A lone tryptophan, flanked by charged side chains, marked the site where an antibody Fv was placed on an Rrf2 family transcriptional regulator from Corynebacterium. All complexes here were computer models, and the binding outcomes were predicted from them rather than measured.

Target sequence: MHVTRFSDLGLRIIMTCGAGRDARHTVKSLSEDIAAPATHVAKVVARLGELGLVSNTRGRGGGVSLSDKAYSWRLGDVLRELEGQGPLVDCFDPPCPFAAANCLLERKLAAAQEAFFAALDDTTIGELVTSAPAPAQGFLGMPRIVG

Starting Fv: VH: QVQLQESGPGLVAPSQSLSITCTVSGFSLTGFRVNWVRQPPGKGLEWLGMISVTGNATYNSALKSRLSISKDNSKSQVFLKMNSLHTDDTARYYCARDQGPTMAYWGQGTTVTVSS VL: DIVLTQSPASLSASVGETVTITCRASGNIKGRLAWYQQKQGKSPQLLVYYASVLEDGVPSRFSGSGSGTQYSLKINSLQPDDFGSYYCQHHSYIYTFGGGTKLEIK

Predicted structure:
């Protein structure tokens, strides 16, 4: 199982905003801190805003920050929203001869996918970002996202 | 403004099929899940199923054999179909959009009566 | 599938009283429980999710609590507007409602 680049970037943005609450975050500064293209960061920030996980305010003194409600969200739920919750396999493209027949493989893969997200549901975003050690270099030691 | 509005047939005969349309505005169906919930007269709420942002449907296991949920993203519409109707399927039918982990935005509902 | 048992099925109370409604799950739902209020003739309204997190705009006299299989909704200092039906709901990849509790004015 491998999370998408979009979701990986979303989690990195959440962690960066949570770890540096005192610092102003912008799409530009997040792009620099995470080493990801600003156009990709902007798209992910927009989606996180749509979900209510970040606030992105314009003007002097504005920026990108975690919303207060984000701290209560379960990590598994954040990842479910960022992944879009499609099935691991597509039984209809190309057409599978067993798609309408209560396929055991499809059921097993769906259960495994849910088990992956469920394993993350006992951790809140608040616990995640407050338990992180203060980074000596921010996220500079984390693997870079290749666009 | 997020809005959902159900539109259904009102009266349907037993053994026939029910089709209800949920028309949404103020958000994209590519970004949010939509659920179907029903409530028989004087009784409680029953979740029927949902459709994900990618178009995958999940159903109440007790009703799965009779239900089909689909959507048209370009028309901002979600569809509920229920086959082999019984008089016990008489209910108010709601669509509801998730916000966060569960259903924060609801339509006003539409009443469907199954009667001969 | 998870089954939710609400109690009581109905409850009479006066304005100013404090009431508690309970919801018992057939298995551990790890705090994935919501509460809804439904007034006569209206759509349900979300009050609480994750067992204890209040939805925006919900008065602080509402509070949710619980873990594992046992959950409660507490309403302090009942107001006239609080009378109606209350439903608990498990929120996982599928959703399940409890049977409801009618809260009536005494």
């Amino acid at each position: 199982m491998h999370v998408t680049r979009f979701s990986d970037l979303g989690l990195r943005i959440i962690m960066t905003c949570g770890a540096g609450r005192d610092a102003r975050h912008t799409v530009k500064s997040l792009s620099e801190d995470i080493a990801a293209p600003a156009t990709h960061v902007a798209k992910v920030v927009a989606r996180l805003g749509e979900l209510g996980l970040v606030s992105n305010t314009r003007g002097r003194g504005g920026g990108v920050s975690l919303s207060d409600k984000a701290y209560s969200w379960r990590l598994g739920d954040v990842l479910r929203e960022l992944e879009g919750q499609g099935p691991l396999v597509d039984c209809f493209d190309p057409p599978c001869p067993f798609a309408a027949a209560n396929c055991l493989l499809e059921r097993k893969l769906a259960a495994a996918q849910e088990a992956f997200f469920a394993a993350l549901d006992d951790t809140t975003i608040g616990e995640l970002v407050t338990s992180a050690p203060a980074p000596a270099q921010g996220f500079l030691g984390m693997p870079r996202i290749v666009g | 403004q997020v809005q959902l509005q159900e539109s259904g047939p009102g009266l349907v005969a037993p053994s026939q099929s029910l089709s209800i349309t949920c028309t949404v505005s103020g958000f994209s169906l590519t970004g949010f899940r939509v659920n179907w919930v029903r409530q028989p007269p004087g009784k409680g709420l029953e979740w029927l199923g949902m459709i994900s942002v990618t178009g995958n449907a999940t159903y109440n296991s007790a009703l799965k054999s009779r239900l089909s949920i689909s959507k048209d993203n370009s028309k901002s519409q979600v569809f509920l179909k229920m086959n082999s109707l019984h008089t016990d399927d008489t209910a108010r039918y709601y669509c509801a959009r998730d916000q966060g982990p569960t259903m924060a935005y609801w339509g006003q509902g539409t009443t469907v009566t199954v009667s001969s | 599938d998870i089954v939710l048992t609400q109690s009581p099925a109905s409850l009479s109370a006066s304005v100013g009283e404090t009431v508690t409604i309970t919801c018992r799950a057939s298995g551990n739902i790890k705090g994935r429980l919501a509460w809804y209020q439904q007034k006569q003739g209206k759509s349900p309204q979300l009050l609480v999710y994750y067992a204890s997190v209040l939805e925006d705009g919900v008065p602080s006299r509402f509070s949710g609590s619980g873990s594992g299989t046992q959950y409660s909704l507490k309403i302090n200092s009942l107001q006239p507007d609080d009378f109606g039906s209350y439903y608990c709901q498990h929120h996982s990849y599928i959703y399940t409602f409890g049977g409801g509790t009618k809260l009536e004015i005494k």

HC and LC mark the binder's heavy and light chains, and residues without either label belong to the target. Numbering is sequential along each chain.

The starting design was the first template, meaning the best design so far, on which each trial's swaps were made. Its LC Tyr50 lay against the target's Ser72, Trp73, Arg74 and Asp77. Salt bridges joined HC Arg33 to Glu81, LC Arg32 to Asp77 and Asp121, and LC Glu55 and LC Asp56 to Lys69.

## Trial 1: HC P101V and LC D56Q

Combining HC P101V with LC D56Q sharply reduced predicted binding. HC Pro101 in CDR-H3 had only grazed Asp77, while LC Asp56 in CDR-L2 had rested against Lys69 and paired with its charge. The variant could not be placed reliably on the target. Neutral glutamine cannot keep a salt bridge, and valine lacks proline's backbone restraint, so either swap may have been responsible.

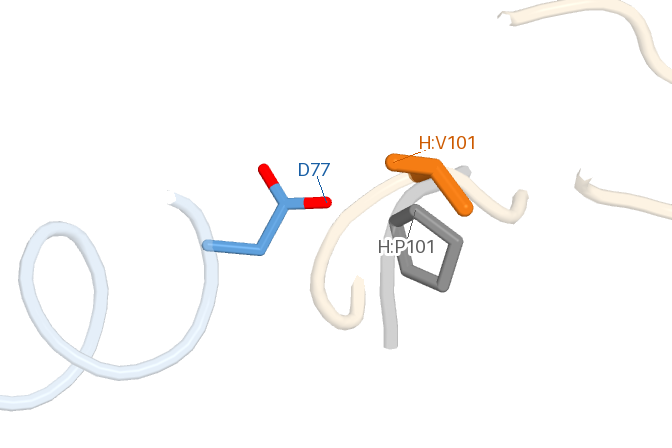
HC P101V beside target Asp77, with the variant overlaid on the template's pose, the old side chain gray, the new one orange and the target residue blue. Here and below, any dashes link polar atoms that lie close in one sampled model; the text counts only contacts that most of the models share.

## Trial 2: HC G31A/F32E

The HC G31A/F32E variant was expected to be a much weaker binder. In CDR-H1, the backbone of HC Gly31 had hydrogen-bonded to Arg47, and HC Phe32 had leaned on Glu50. No dependable complex emerged after the swaps. Putting a carboxylate beside Glu50 plausibly caused repulsion, although this trial could not separate that from the effect of the alanine.

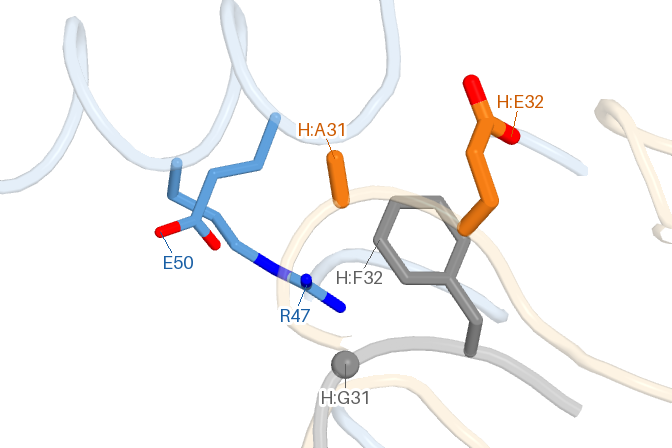
HC G31A/F32E with target Arg47 and Glu50.

## Trial 3: HC R33Y

With HC R33Y alone, predicted binding fell steeply. The CDR-H1 arginine had formed a salt bridge with Glu81, and without it the position of the Fv became uncertain. Tyrosine can donate a hydrogen bond but carries no positive charge, which suggested that the ion pair was an anchor.

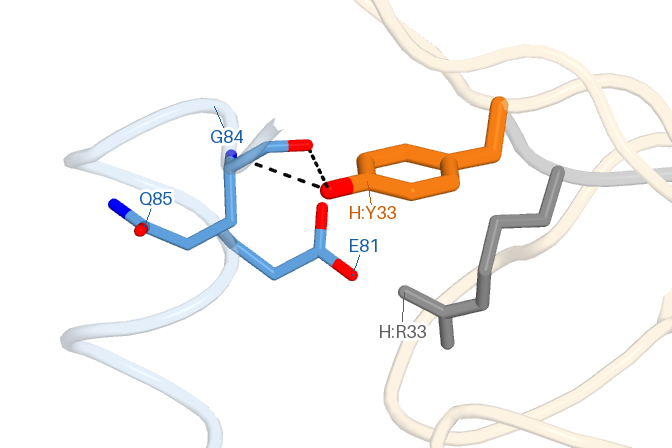
HC R33Y with target Glu81, Gly84 and Gln85.

## Trial 4: LC R32Y

LC R32Y left predicted binding essentially unchanged, and the swap was not kept. This CDR-L1 arginine had paired with Asp77 and Asp121 while sitting close to the positive Arg74 and Arg80. Tyrosine hydrogen-bonded to the same aspartates and packed against them and Arg74. The new contacts and the relief from repulsion may have roughly offset the lost salt bridges.

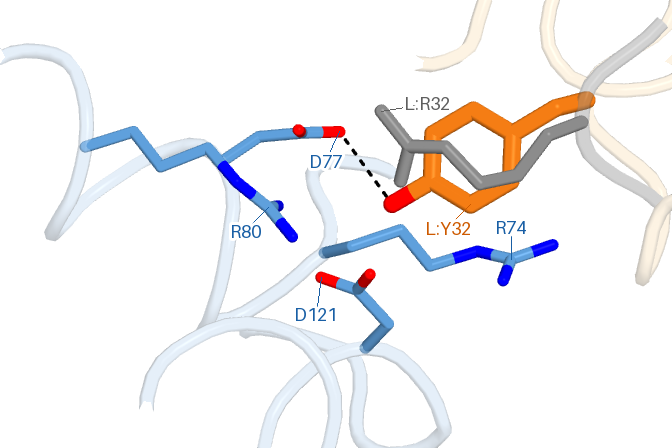
LC R32Y with target Arg74, Asp77, Arg80 and Asp121.

## Trial 5: HC R33L and LC R32I

HC R33L together with LC R32I was expected to give a far weaker binder. The arginines that had bridged to Glu81, Asp77 and Asp121 became hydrocarbon side chains, which offer carboxylates neither charge nor hydrogen bonds. No convincing binding arrangement was found. Given trial 3, losing HC Arg33 might have been enough, and the isoleucine's share remained unknown.

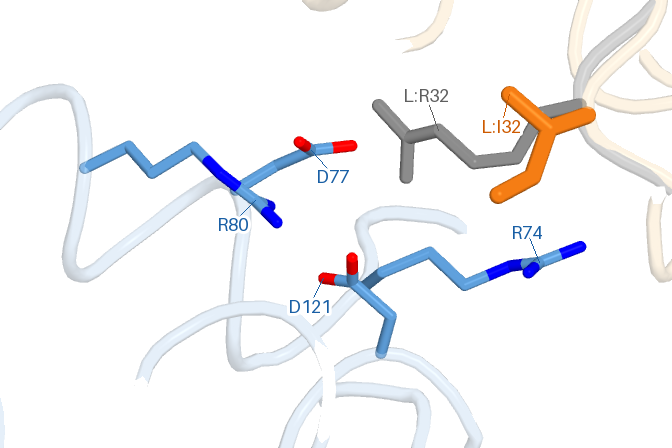
LC R32I overlaid on the template's pose, with target Arg74, Asp77, Arg80 and Asp121.

## Trial 6: HC F32W and LC Y49F

Predicted binding was reduced by HC F32W with LC Y49F. The tryptophan kept the phenylalanine's contact with Glu50 and also reached Leu51. At framework position LC 49, both the old and new rings only brushed Lys69. These contacts did not explain the decline, which could have come from the added bulk or the missing hydroxyl.

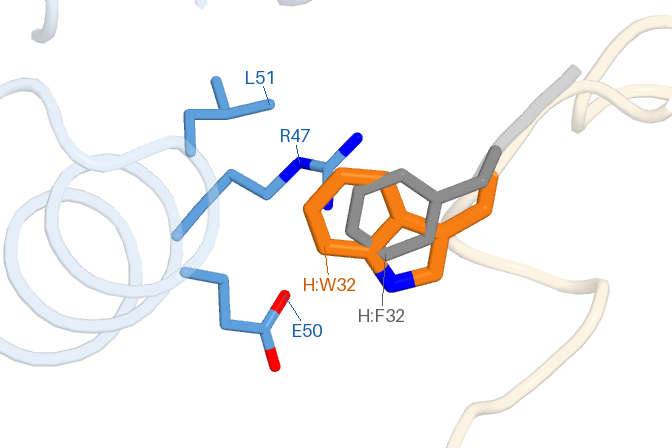
HC F32W with target Arg47, Glu50 and Leu51.

## Trial 7: LC Y93T

LC Y93T improved predicted binding, and the variant became the template. This CDR-L3 position lay against Glu114 both before and after the swap, so the contacts offered no clear cause. A compact polar side chain may simply have fitted beside the glutamate more easily than a large ring.

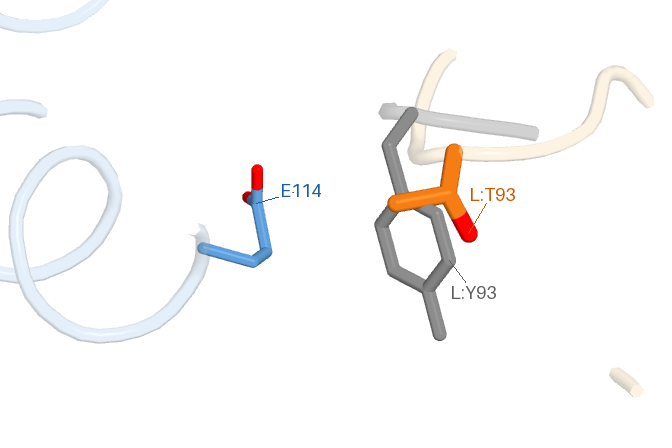
LC Y93T with target Glu114.

## Trial 8: HC P101D and LC Y50H

A much weaker binder was expected from HC P101D with LC Y50H. LC Tyr50 in CDR-L2 had covered the patch around Trp73 and hydrogen-bonded to Asp77 and the Arg74 backbone. The variant gave no trustworthy model of its contacts. The smaller histidine may have failed to span that patch, and an aspartate at HC 101 may have repelled the nearby Asp77.

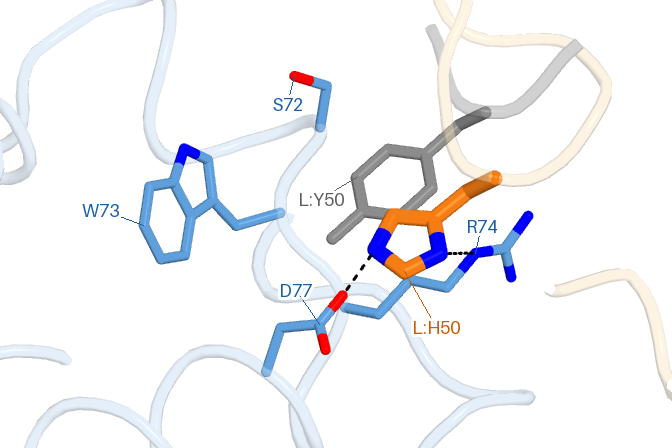
LC Y50H with target Ser72, Trp73, Arg74 and Asp77.

## Trial 9: HC T30K/D98L

HC T30K/D98L was expected to be a stronger binder, and both swaps were carried forward. Neither HC 30 in CDR-H1 nor HC 98 in CDR-H3 touched the target consistently, before or after. The effect was presumably indirect: both swaps made the Fv more positive opposite a site rich in carboxylates, and leucine might have altered the loop's shape. Neither could be credited alone.

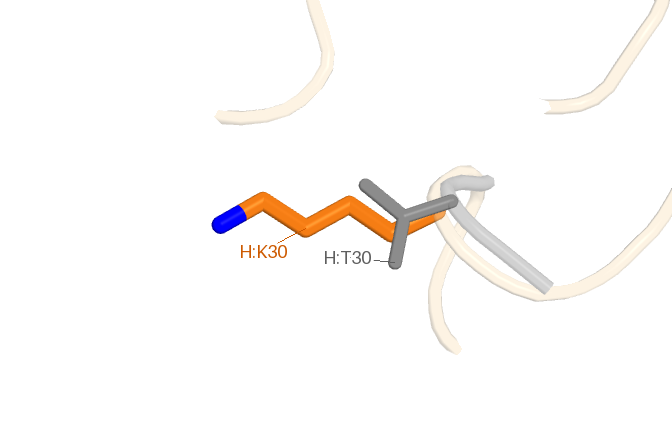
HC T30K, with no target residue near enough to be drawn.

## Trial 10: HC V53Y and LC H91F

Predicted binding improved with HC V53Y and LC H91F, and both entered the template. In CDR-H2, HC Val53 had rested on Gly84. Tyrosine kept that contact and also packed against Glu81 and hydrogen-bonded to it. LC 91 in CDR-L3 made no lasting target contact with either side chain.

Elsewhere, HC Arg33 lost its hydrogen bond and packing with Gln85, and HC Asn56 lost touch with Pro87. Fuller engagement of Glu81 may have outweighed those losses, though an internal contribution from LC Phe91 could not be excluded.

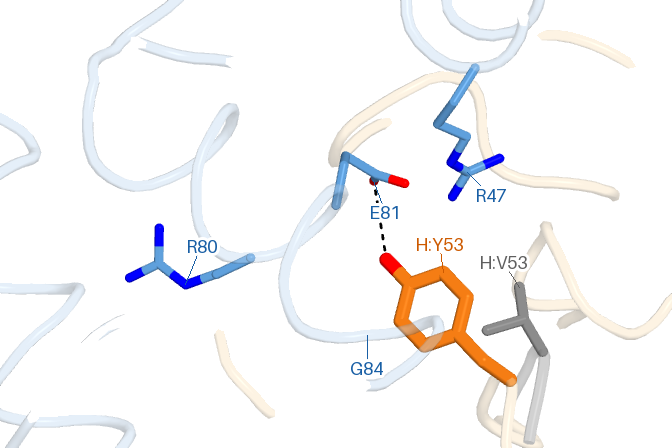
HC V53Y with target Arg47, Arg80, Glu81 and Gly84.

## Trial 11: HC G100Y and LC Y50K

Pairing HC G100Y with LC Y50K greatly reduced predicted binding. HC Gly100 in CDR-H3 had skimmed Trp73 and Glu81, while LC Tyr50 had held its broad patch. The variant did not settle into a credible complex. Tyrosine may have crowded the glycine's space, and lysine, although complementary to Asp77, would have brought a positive charge near Arg74 without replacing the ring.

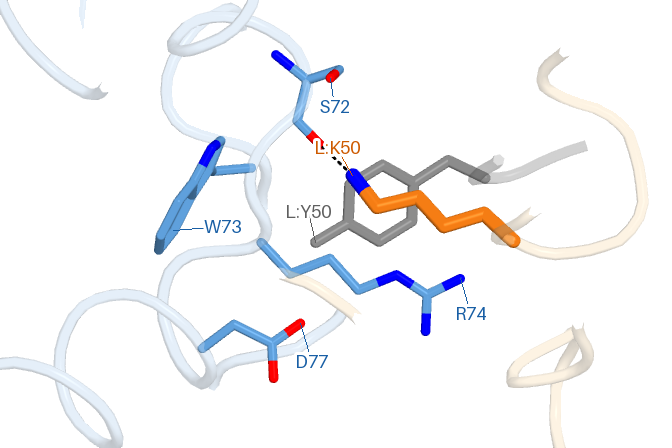
LC Y50K with target Ser72, Trp73, Arg74 and Asp77.

## Trial 12: HC G31A/G100A

HC G31A/G100A was expected to make a weaker binder. HC Ala31 preserved the backbone hydrogen bond to Arg47. HC Ala100 pressed more fully against Trp73 and Glu81 than glycine had, but HC Pro101 lost its packing against Asp77. The added methyl may have displaced CDR-H3, or either loop may have depended on glycine's backbone freedom.

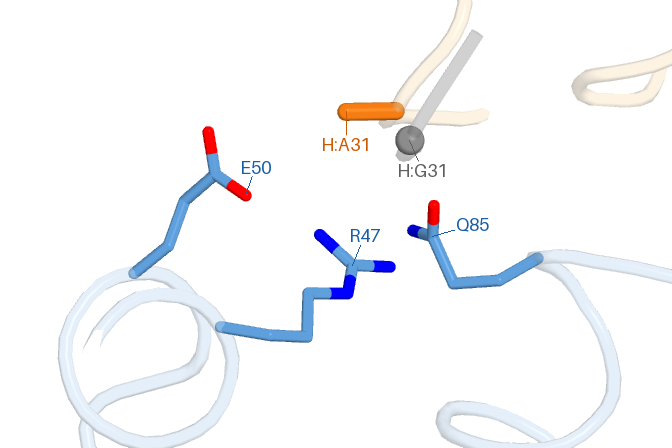
HC G31A with target Arg47, Glu50 and Gln85.

## Trial 13: LC R32Y

Repeated on the updated template, LC R32Y reduced predicted binding. Tyrosine again replaced the salt bridges to Asp77 and Asp121 with hydrogen bonds and packing, and lay against Arg74. Backbone hydrogen bonds also appeared from LC Lys30 to Arg74 and from LC Leu54 to Lys69.

In this template, LC Arg32 was still near Arg80 but no longer close to Arg74. There may therefore have been less repulsion to relieve than in trial 4, making the same exchange a net cost.

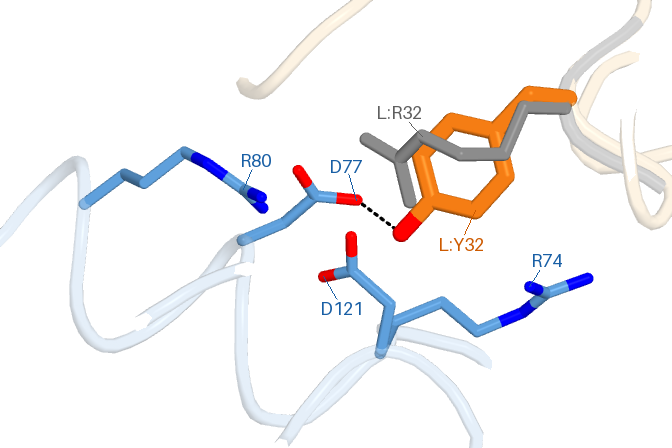
LC R32Y among target Arg74, Asp77, Arg80 and Asp121.

## Trial 14: LC Y49W

Predicted binding was about the same with LC Y49W, so the template was retained. Where the framework tyrosine had scarcely reached Lys69, tryptophan lay against both Lys69 and Trp73. HC Gln99 also gained a hydrogen bond to the Glu50 backbone. The contacts did not reveal why these additions brought no benefit.

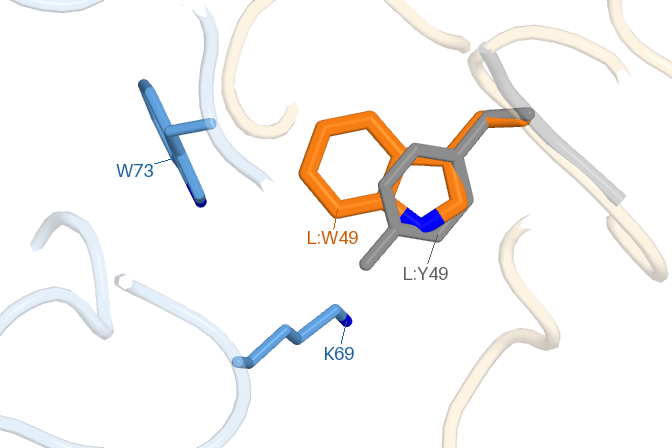
LC Y49W with target Lys69 and Trp73.

## The final design

The best design came from trial 10 and carried HC T30K/V53Y/D98L and LC H91F/Y93T. It was expected to be a much stronger binder than the starting Fv, and its interface was modelled with confidence.

Final Fv: VH: QVQLQESGPGLVAPSQSLSITCTVSGFSLKGFRVNWVRQPPGKGLEWLGMISYTGNATYNSALKSRLSISKDNSKSQVFLKMNSLHTDDTARYYCARLQGPTMAYWGQGTTVTVSS VL: DIVLTQSPASLSASVGETVTITCRASGNIKGRLAWYQQKQGKSPQLLVYYASVLEDGVPSRFSGSGSGTQYSLKINSLQPDDFGSYYCQHFSTIYTFGGGTKLEIK

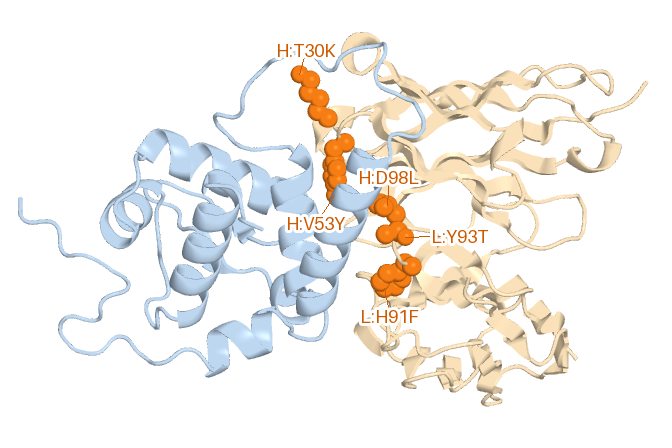
The whole final complex, with the target pale blue, the binder pale orange and the side chains that differ from the start as orange spheres.

## What the predictions favored

The predictions favored a tyrosine at LC 50 across Ser72, Trp73, Arg74 and Asp77, although it was only ever replaced alongside another swap. They also favored charged partners for the target's carboxylates: arginine at HC 33 for Glu81 and, depending on the template, at LC 32 for Asp77 and Asp121. HC Tyr53 added a hydrogen bond to Glu81, LC Asp56 paired with Lys69, and a small threonine at LC 93 was preferred to tyrosine beside Glu114. HC Phe32 against Glu50 and HC Gln99 bonded to the Leu51 backbone supported the interface, while HC Lys30, HC Leu98 and LC Phe91 came through paired swaps without steady target contact.

The models argued against removing these salt bridges or placing acids near Glu50 or Asp77. They also favored leaving HC Gly31, HC Gly100 and HC Pro101 alone, though much of this evidence came from combined swaps. Larger rings at HC 32 and LC 49 touched more of the target without improving predicted binding, so matching its charges and hydrogen bonds appeared more useful than adding bulk.